Designing a minibinder for the ClpS adaptor

Our target is the ATP-dependent Clp protease adaptor ClpS from Canibacter zhoujuaniae.

Target sequence: MSGAAGKQWQVVMHNCPVLVYGYVFSVLLELTEFTRKEITGFVNEAHNFGSCELYTGDKEQAWLLAERLHGYGIIATLQELP

Starting binder sequence: SLENKIFLLKPTPDGRFRVYEVDIRTGEETPVGDPSKTYTREEAYALVNERALELWRENGPEEIRRKLDQLPWSKLTPEEQIALDRFVALLQ

The two are predicted to dock like this:
Amino acid sequence: MSGAAGKQWQVVMHNCPVLVYGYVFSVLLELTEFTRKEITGFVNEAHNFGSCELYTGDKEQAWLLAERLHGYGIIATLQELP
Amino acid sequence: SLENKIFLLKPTPDGRFRVYEVDIRTGEETPVGDPSKTYTREEAYALVNERALELWRENGPEEIRRKLDQLPWSKLTPEEQIALDRFVALLQ
């Protein structure tokens, strides 16, 4: 697992004004293993604060999640953490 | 198009960021905003949101329409299905 060697990656999901709660909820239910309660928390956080930290971990998983979110029209930003 | 892009923030030593959009098909990184500048985190997120909206206007609704079948309709409660149907109706 060379991509995980010492560096963590973060996926930040942004509030998307053109999308509604029900759609974002459904996408996260499909794309992640989060519970409905956790998903509700993330979507509300993005709505209230503009963004939420959806994932921190392996590079490959972070990039794949970001790709999939963008594929559904949900804005995500990637960052390698120090 | 939005589905072929992701956004990448690269930190600079001064605690600021450079912003890139990455074409997931080629790996090509293209600066967002002014390539001679660095941005605070808040400025960088604003740039991402502005650029993402531009990409959305190009083809976003069509990209989403093609993905509707992949949503977990059978796992949704009736209330959740109604909420999703409202959005689908907005897309036509």
């Amino acid at each position: 697992m060379s991509g995980a060697a010492g560096k963590q990656w973060q996926v930040v999901m942004h509030n998307c004004p053109v999308l509604v709660y029900g759609y974002v909820f459904s996408v996260l239910l499909e794309l992640t293993e989060f519970t409905r309660k956790e998903i509700t928390g993330f979507v509300n956080e993005a709505h209230n604060f503009g963004s939420c930290e959806l994932y921190t971990g392996d590079k490959e998983q972070a990039w794949l999640l970001a790709e999939r979110l963008h594929g559904y029209g949900i804005i995500a930003t990637l960052q390698e953490l120090p | 198009s939005l589905e072929n892009k992701i956004f990448l923030l690269k930190p600079t030593p001064d605690g600021r960021f450079r912003v890139y959009e990455v074409d997931i098909r080629t790996g090509e990184e293209t600066p967002v905003g002014d390539p001679s500048k660095t941005y605070t985190r808040e400025e960088a997120y604003a740039l991402v949101n502005e650029r993402a909206l531009e990409l959305w206007r190009e083809n976003g609704p069509e990209e989403i329409r093609r993905k509707l079948d992949q949503l977990p309709w059978s796992k949704l409660t009736p209330e959740e299905q109604i909420a999703l149907d409202r959005f689908v109706a907005l897309l036509q």

Every structure and binding change here comes from computation, and none has been observed experimentally.

1. From what the model says, P11R likely enhances binding. The binder's Pro11, in its first strand, makes no lasting contact, whereas arginine reaches the target's Pro82 and hydrogen-bonds to its Gln79, taking over from the binder's Arg41. The binder's Lys67 also gains a hydrogen bond to the target's Gly71 backbone. A long hydrogen-bond donor seems to suit this spot, and the variant becomes our parent sequence.

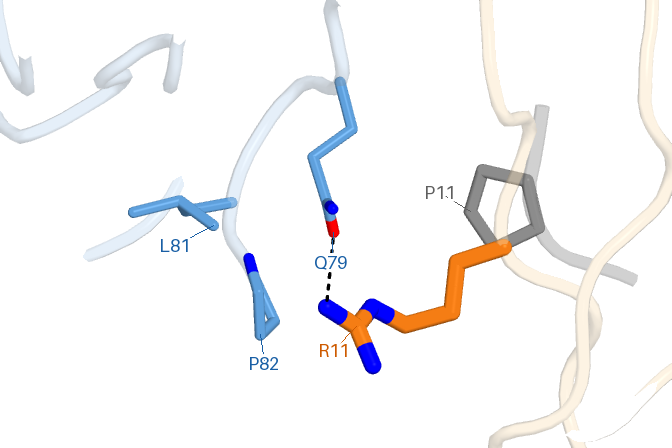
P11R beside the target's Gln79, Leu81 and Pro82, with the old side chain gray, the new one orange and target residues blue. These views use one predicted model apiece and draw its polar contacts as dashes; only those that persist from model to model count as bonds in the text.

2. Against the target, the K5F+V48L+L53K form is predicted to perform worse than the parent sequence. The binder's Phe5 keeps a backbone hydrogen bond to the target's His70 and now leans on that residue. In the first helix, however, binder position 48 trades the target's His14 for Thr77, and neighbouring Asn49 loses its hydrogen bond to that histidine. Loosening around His14 may be the cost, though we cannot single out a substitution.

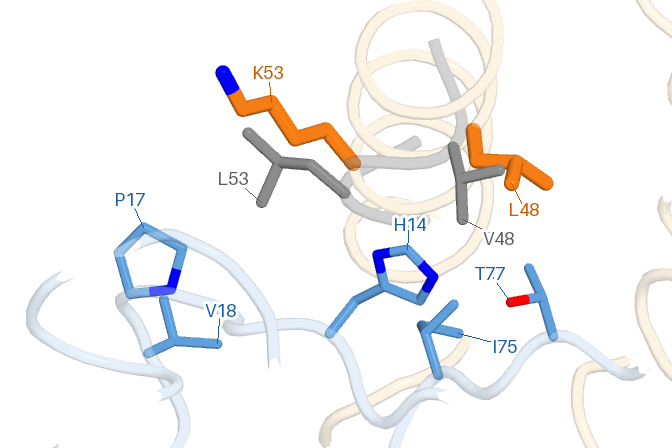
V48L and L53K with the target's His14, Pro17, Val18, Ile75 and Thr77.

3. Our model estimates that I24T boosts binding. Ile24, in a binder loop, rests against the target's Glu67 but offers its carboxylate no polar partner. Threonine keeps the contact and adds a hydrogen bond, which plausibly outweighs some packing lost along the binder's opening residues. We carry I24T forward.

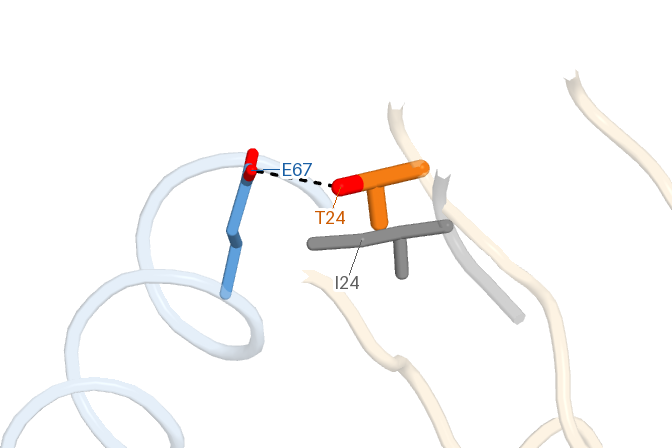
I24T beside the target's Glu67.

4. The K67E variant is thought to leave this binder far less able to bind the target. Lys67, in the binder's second helix, lies against the target's Gly71 and Tyr72 and hydrogen-bonds to the glycine backbone. Glutamate retains only the tyrosine contact, and the binder's Gln70 loses its hydrogen bond to that tyrosine. Backbone carbonyls near the end of a target helix would be expected to welcome a positive charge and repel a negative one.

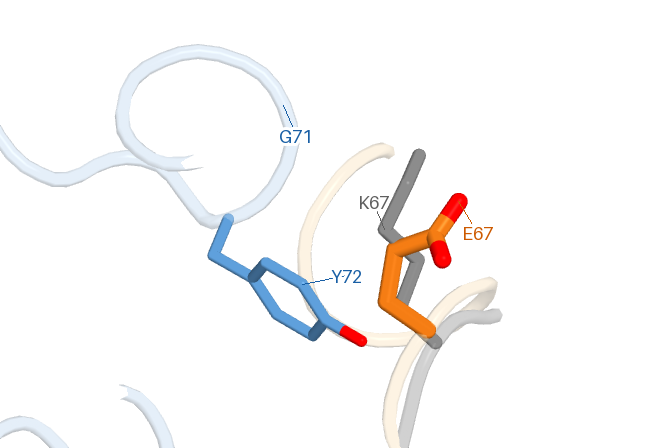
K67E with the target's Gly71 and Tyr72.

5. Against the parent sequence, I64N+K67R+L71V likely loses on binding by a wide margin. The binder's Ile64 and Leu71 both touch the target's Tyr23 and Tyr72, and Leu71 also reaches its Val27. Polar Asn64 gives up both rings, shorter Val71 keeps only Tyr23, and Arg67 merely grazes the target, without lysine's hydrogen bond. Poorer cover for the tyrosines probably matters, but the substitutions are not tested separately.

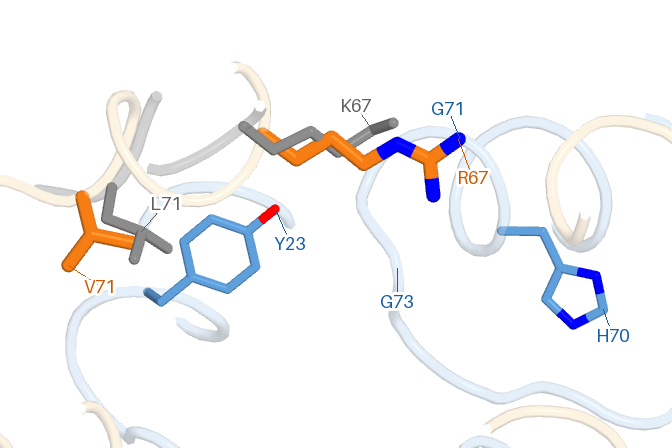
L71V and K67R near the target's Tyr23, His70, Gly71 and Gly73, with the old binder superimposed on the new pose.

6. With I64V, affinity for the target will probably stay about where it is. One carbon shorter, the binder's Val64 still meets the target's Tyr23 but slips away from Tyr72. A smaller hydrophobic side chain is apparently enough here. We keep the parent sequence.

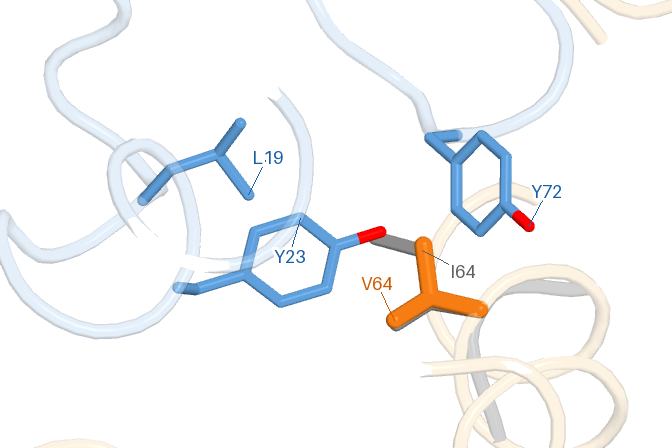
I64V with the target's Leu19, Tyr23 and Tyr72.

7. From what the model says, F17L likely has little effect on binding. Phe17, in the binder's second strand, only brushes the target's Gln79, and leucine makes no persistent contact. There seems to be little to lose at this fringe position, and the parent sequence stands.

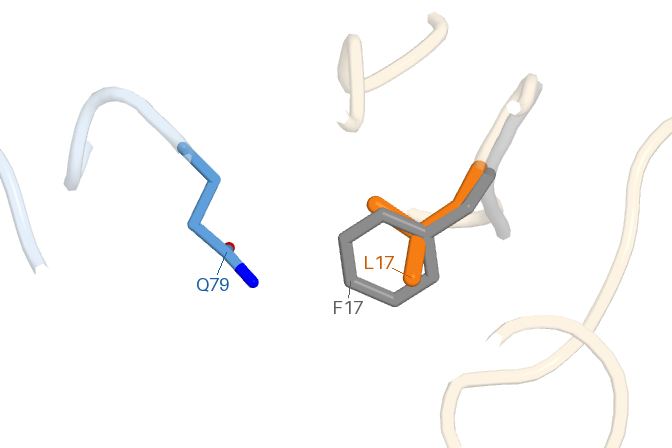
F17L near the target's Gln79.

8. Against the target, the F7Y form is expected to perform worse than the parent sequence. The binder's Phe7 pairs its backbone with the target's Leu78 and sets its ring against the target's His70 and Thr77. Tyrosine preserves all of this, so the contacts do not explain the drop. Perhaps the hydroxyl is shielded from water without finding a partner.

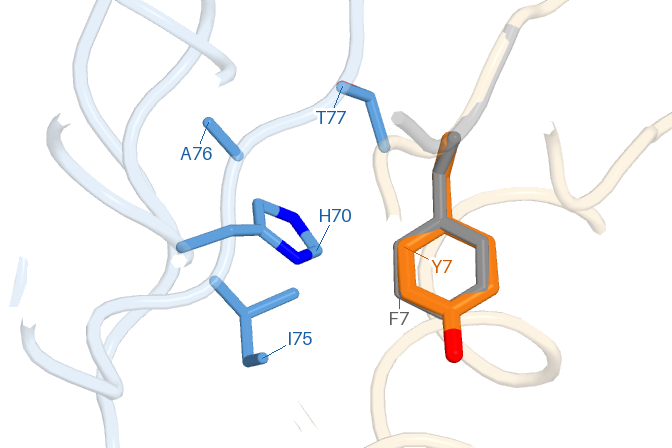
F7Y among the target's His70, Ile75, Ala76 and Thr77.

9. Our model estimates that N59G+I64V+Q81R improves binding. Binder positions 59, in a loop, and 81, in the third helix, have no stable target contact before or after. Val64 this time touches both Tyr23 and Tyr72 of the target, while the binder's Leu2 and Thr24 pick up the target's Ile75 and Trp63, respectively. Since I64V alone is neutral, the gain may come indirectly from the other substitutions or from the combination. This is our new parent sequence.

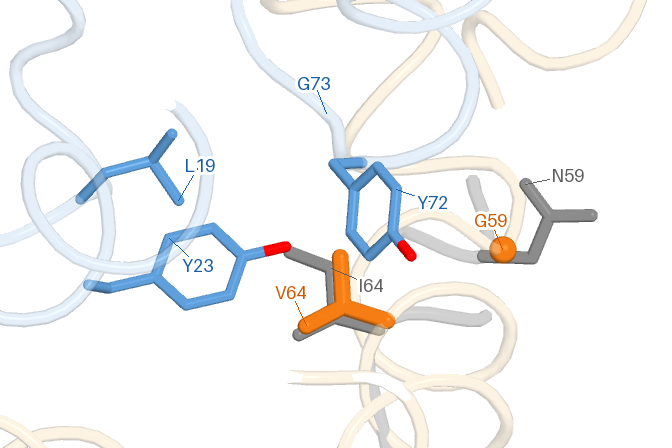
I64V and N59G with the target's Leu19, Tyr23, Tyr72 and Gly73.

10. The L84F variant is thought to leave this binder much less able to bind the target. Leu84, in the binder's third helix, fits against the target's Tyr23 and Ser26, whereas phenylalanine keeps only Tyr23. The binder's Pro72 also loses the target's Leu29, and its Glu80 sits less snugly against the target's Arg36. The rigid ring may be too bulky, prying neighbouring contacts apart.

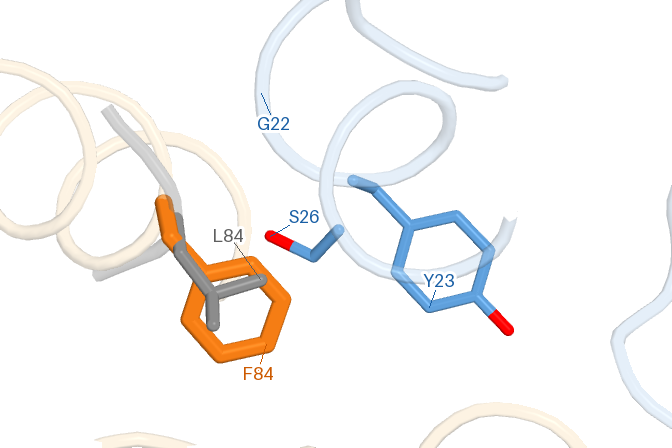
L84F against the target's Gly22, Tyr23 and Ser26.

11. Against the parent sequence, N49S+Q70E+F87M likely ties on binding. The binder's Met87 covers the target's Leu19, Val20 and Tyr23 as phenylalanine does, and its Glu70 preserves the hydrogen bond to the target's Tyr72. The binder's Ser49 and Lys67, however, no longer hydrogen-bond to the target's His14 and Gly71. Either those bonds are dispensable here or new packing compensates. The parent sequence stays.

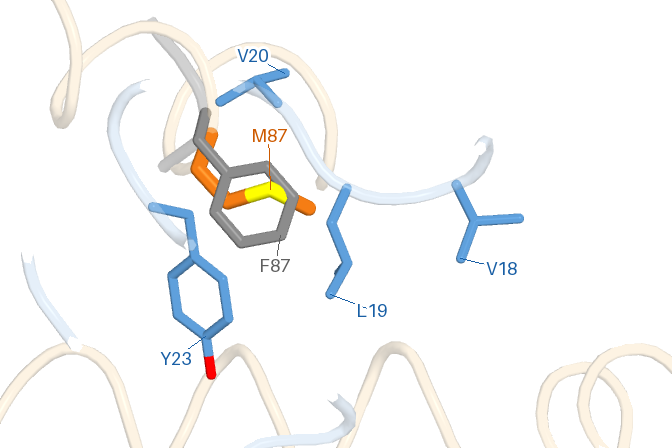
F87M with the target's Val18, Leu19, Val20 and Tyr23.

12. With L2M, affinity will probably hold steady. Leu2, near the binder's amino terminus, lies over the target's His70, Gly73 and Ile75, and methionine additionally reaches Ile74. Either hydrophobic side chain appears to serve, so we retain leucine.

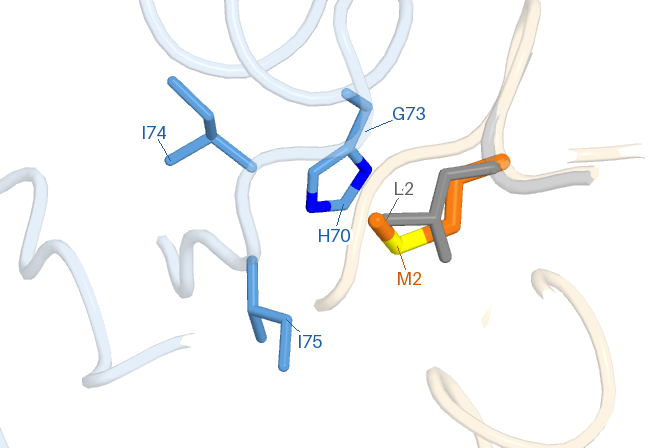
L2M with the target's His70, Gly73, Ile74 and Ile75.

13. From what the model says, L2E+T24S+F87H likely diminishes binding sharply. The binder's Glu2 abandons the patch leucine covers, and its more polar His87 keeps the target's Val20 but loses Leu19 and Tyr23. The binder's Ser24 still hydrogen-bonds to the target's Glu67 but no longer touches Trp63. Each substitution removes hydrophobic contact, a plausible shared cause, though we cannot apportion the loss.

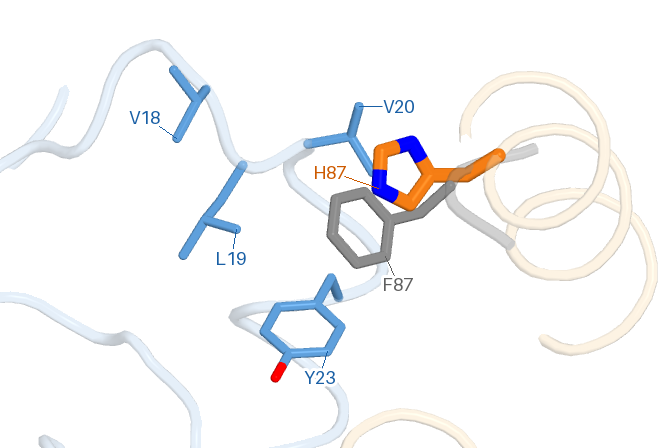
F87H with the target's Val18, Leu19, Val20 and Tyr23.

14. Against the target, the K67F form is predicted to perform worse than the parent sequence. The binder's new ring touches more of the target, adding Tyr23 and Gly73 to Gly71 and Tyr72. Yet it cannot supply lysine's charge or hydrogen bond, and the binder's Val64 loses the target's Tyr23. Extra packing seems a poor exchange for lysine's amino group.

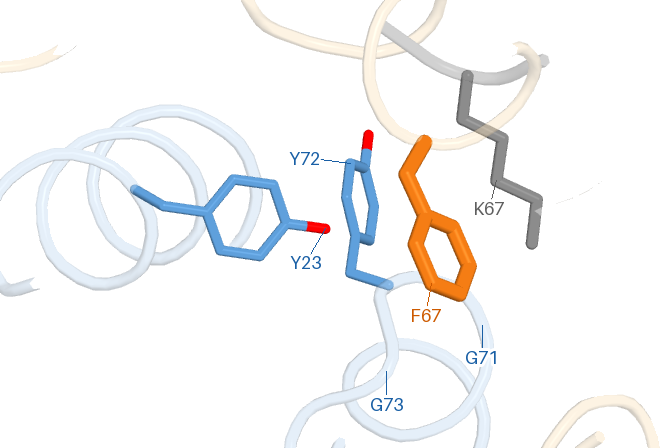
K67F among the target's Tyr23, Gly71, Tyr72 and Gly73.

15. Our model estimates that F7Y, now made in the current parent sequence, diminishes binding. The binder's Tyr7 keeps the backbone pairing with the target's Leu78 and the contact with its His70, but this time loses Thr77. Taken with variant 8, this suggests the site accommodates an added hydroxyl poorly.

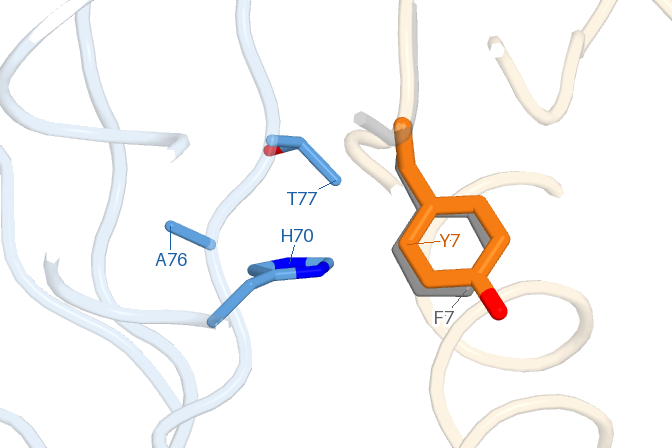
F7Y beside the target's His70, Ala76 and Thr77.

16. The Y45L+V64T+L76W variant is thought to leave this binder far less able to bind the target. In the binder's first helix, position 45 keeps the target's His14 but exchanges Val12 for Thr77. Polar Thr64 loses the target's Tyr23 and Tyr72, echoing Asn64, and loop residue Trp76 finds no lasting contact where leucine skims the surface. The binder's Arg11 also loses its hydrogen bond to the target's Gln79. Several of these losses may contribute.

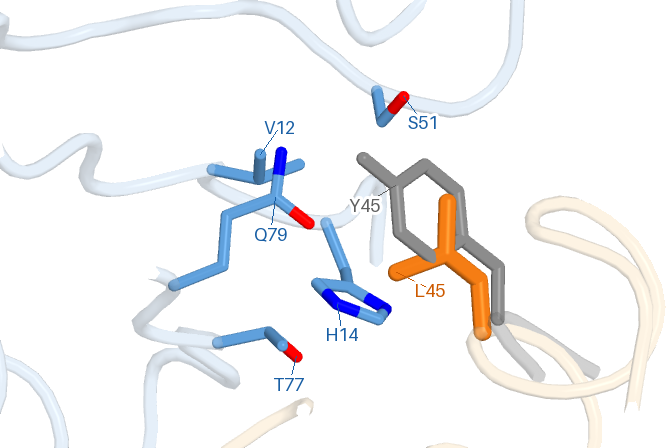
Y45L with the target's Val12, His14, Ser51, Thr77 and Gln79.

The best design overall is variant 9, carrying P11R+I24T+N59G+I64V+Q81R. It is predicted to bind far better than the starting design, with a confidently modelled interface.

Final binder sequence: SLENKIFLLKRTPDGRFRVYEVDTRTGEETPVGDPSKTYTREEAYALVNERALELWREGGPEEVRRKLDQLPWSKLTPEERIALDRFVALLQ

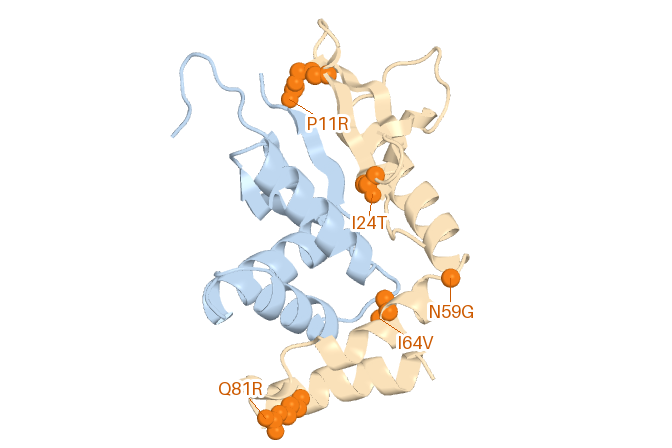
The final complex, with the target pale blue, the binder pale orange and side chains that differ from the start as orange spheres.

So what does this ClpS want? The predictions favor a binder strand whose positions 7 and 9 pair with the target's Leu78 backbone, with phenylalanine rather than tyrosine at 7. They favor polar partners at the edges: binder Arg11 for the target's Gln79, and binder Thr24 for its Glu67. Lysine is preferred at binder position 67, beside the target's Gly71, where phenylalanine and especially glutamate are best avoided.

Around the target's Leu19, Val20, Tyr23 and Tyr72, the predictions favor well-fitted hydrophobic side chains on the binder: valine or isoleucine at 64, leucine at 71 and 84, and phenylalanine or perhaps methionine at 87. Leucine or methionine suits binder position 2, over the target's Ile75. Phenylalanine at 84 is disfavored, as are polar residues at 2, 64 and 87, although those polar substitutions appear only in combinations.

The final model also keeps binder Tyr45 against the target's Val12 and His14, Trp56 against its Val18 and Leu19, and Glu80 in a salt bridge with its Arg36, none of them tested alone. Throughout, the predictions favor matching shape and polarity over simply touching more of the target.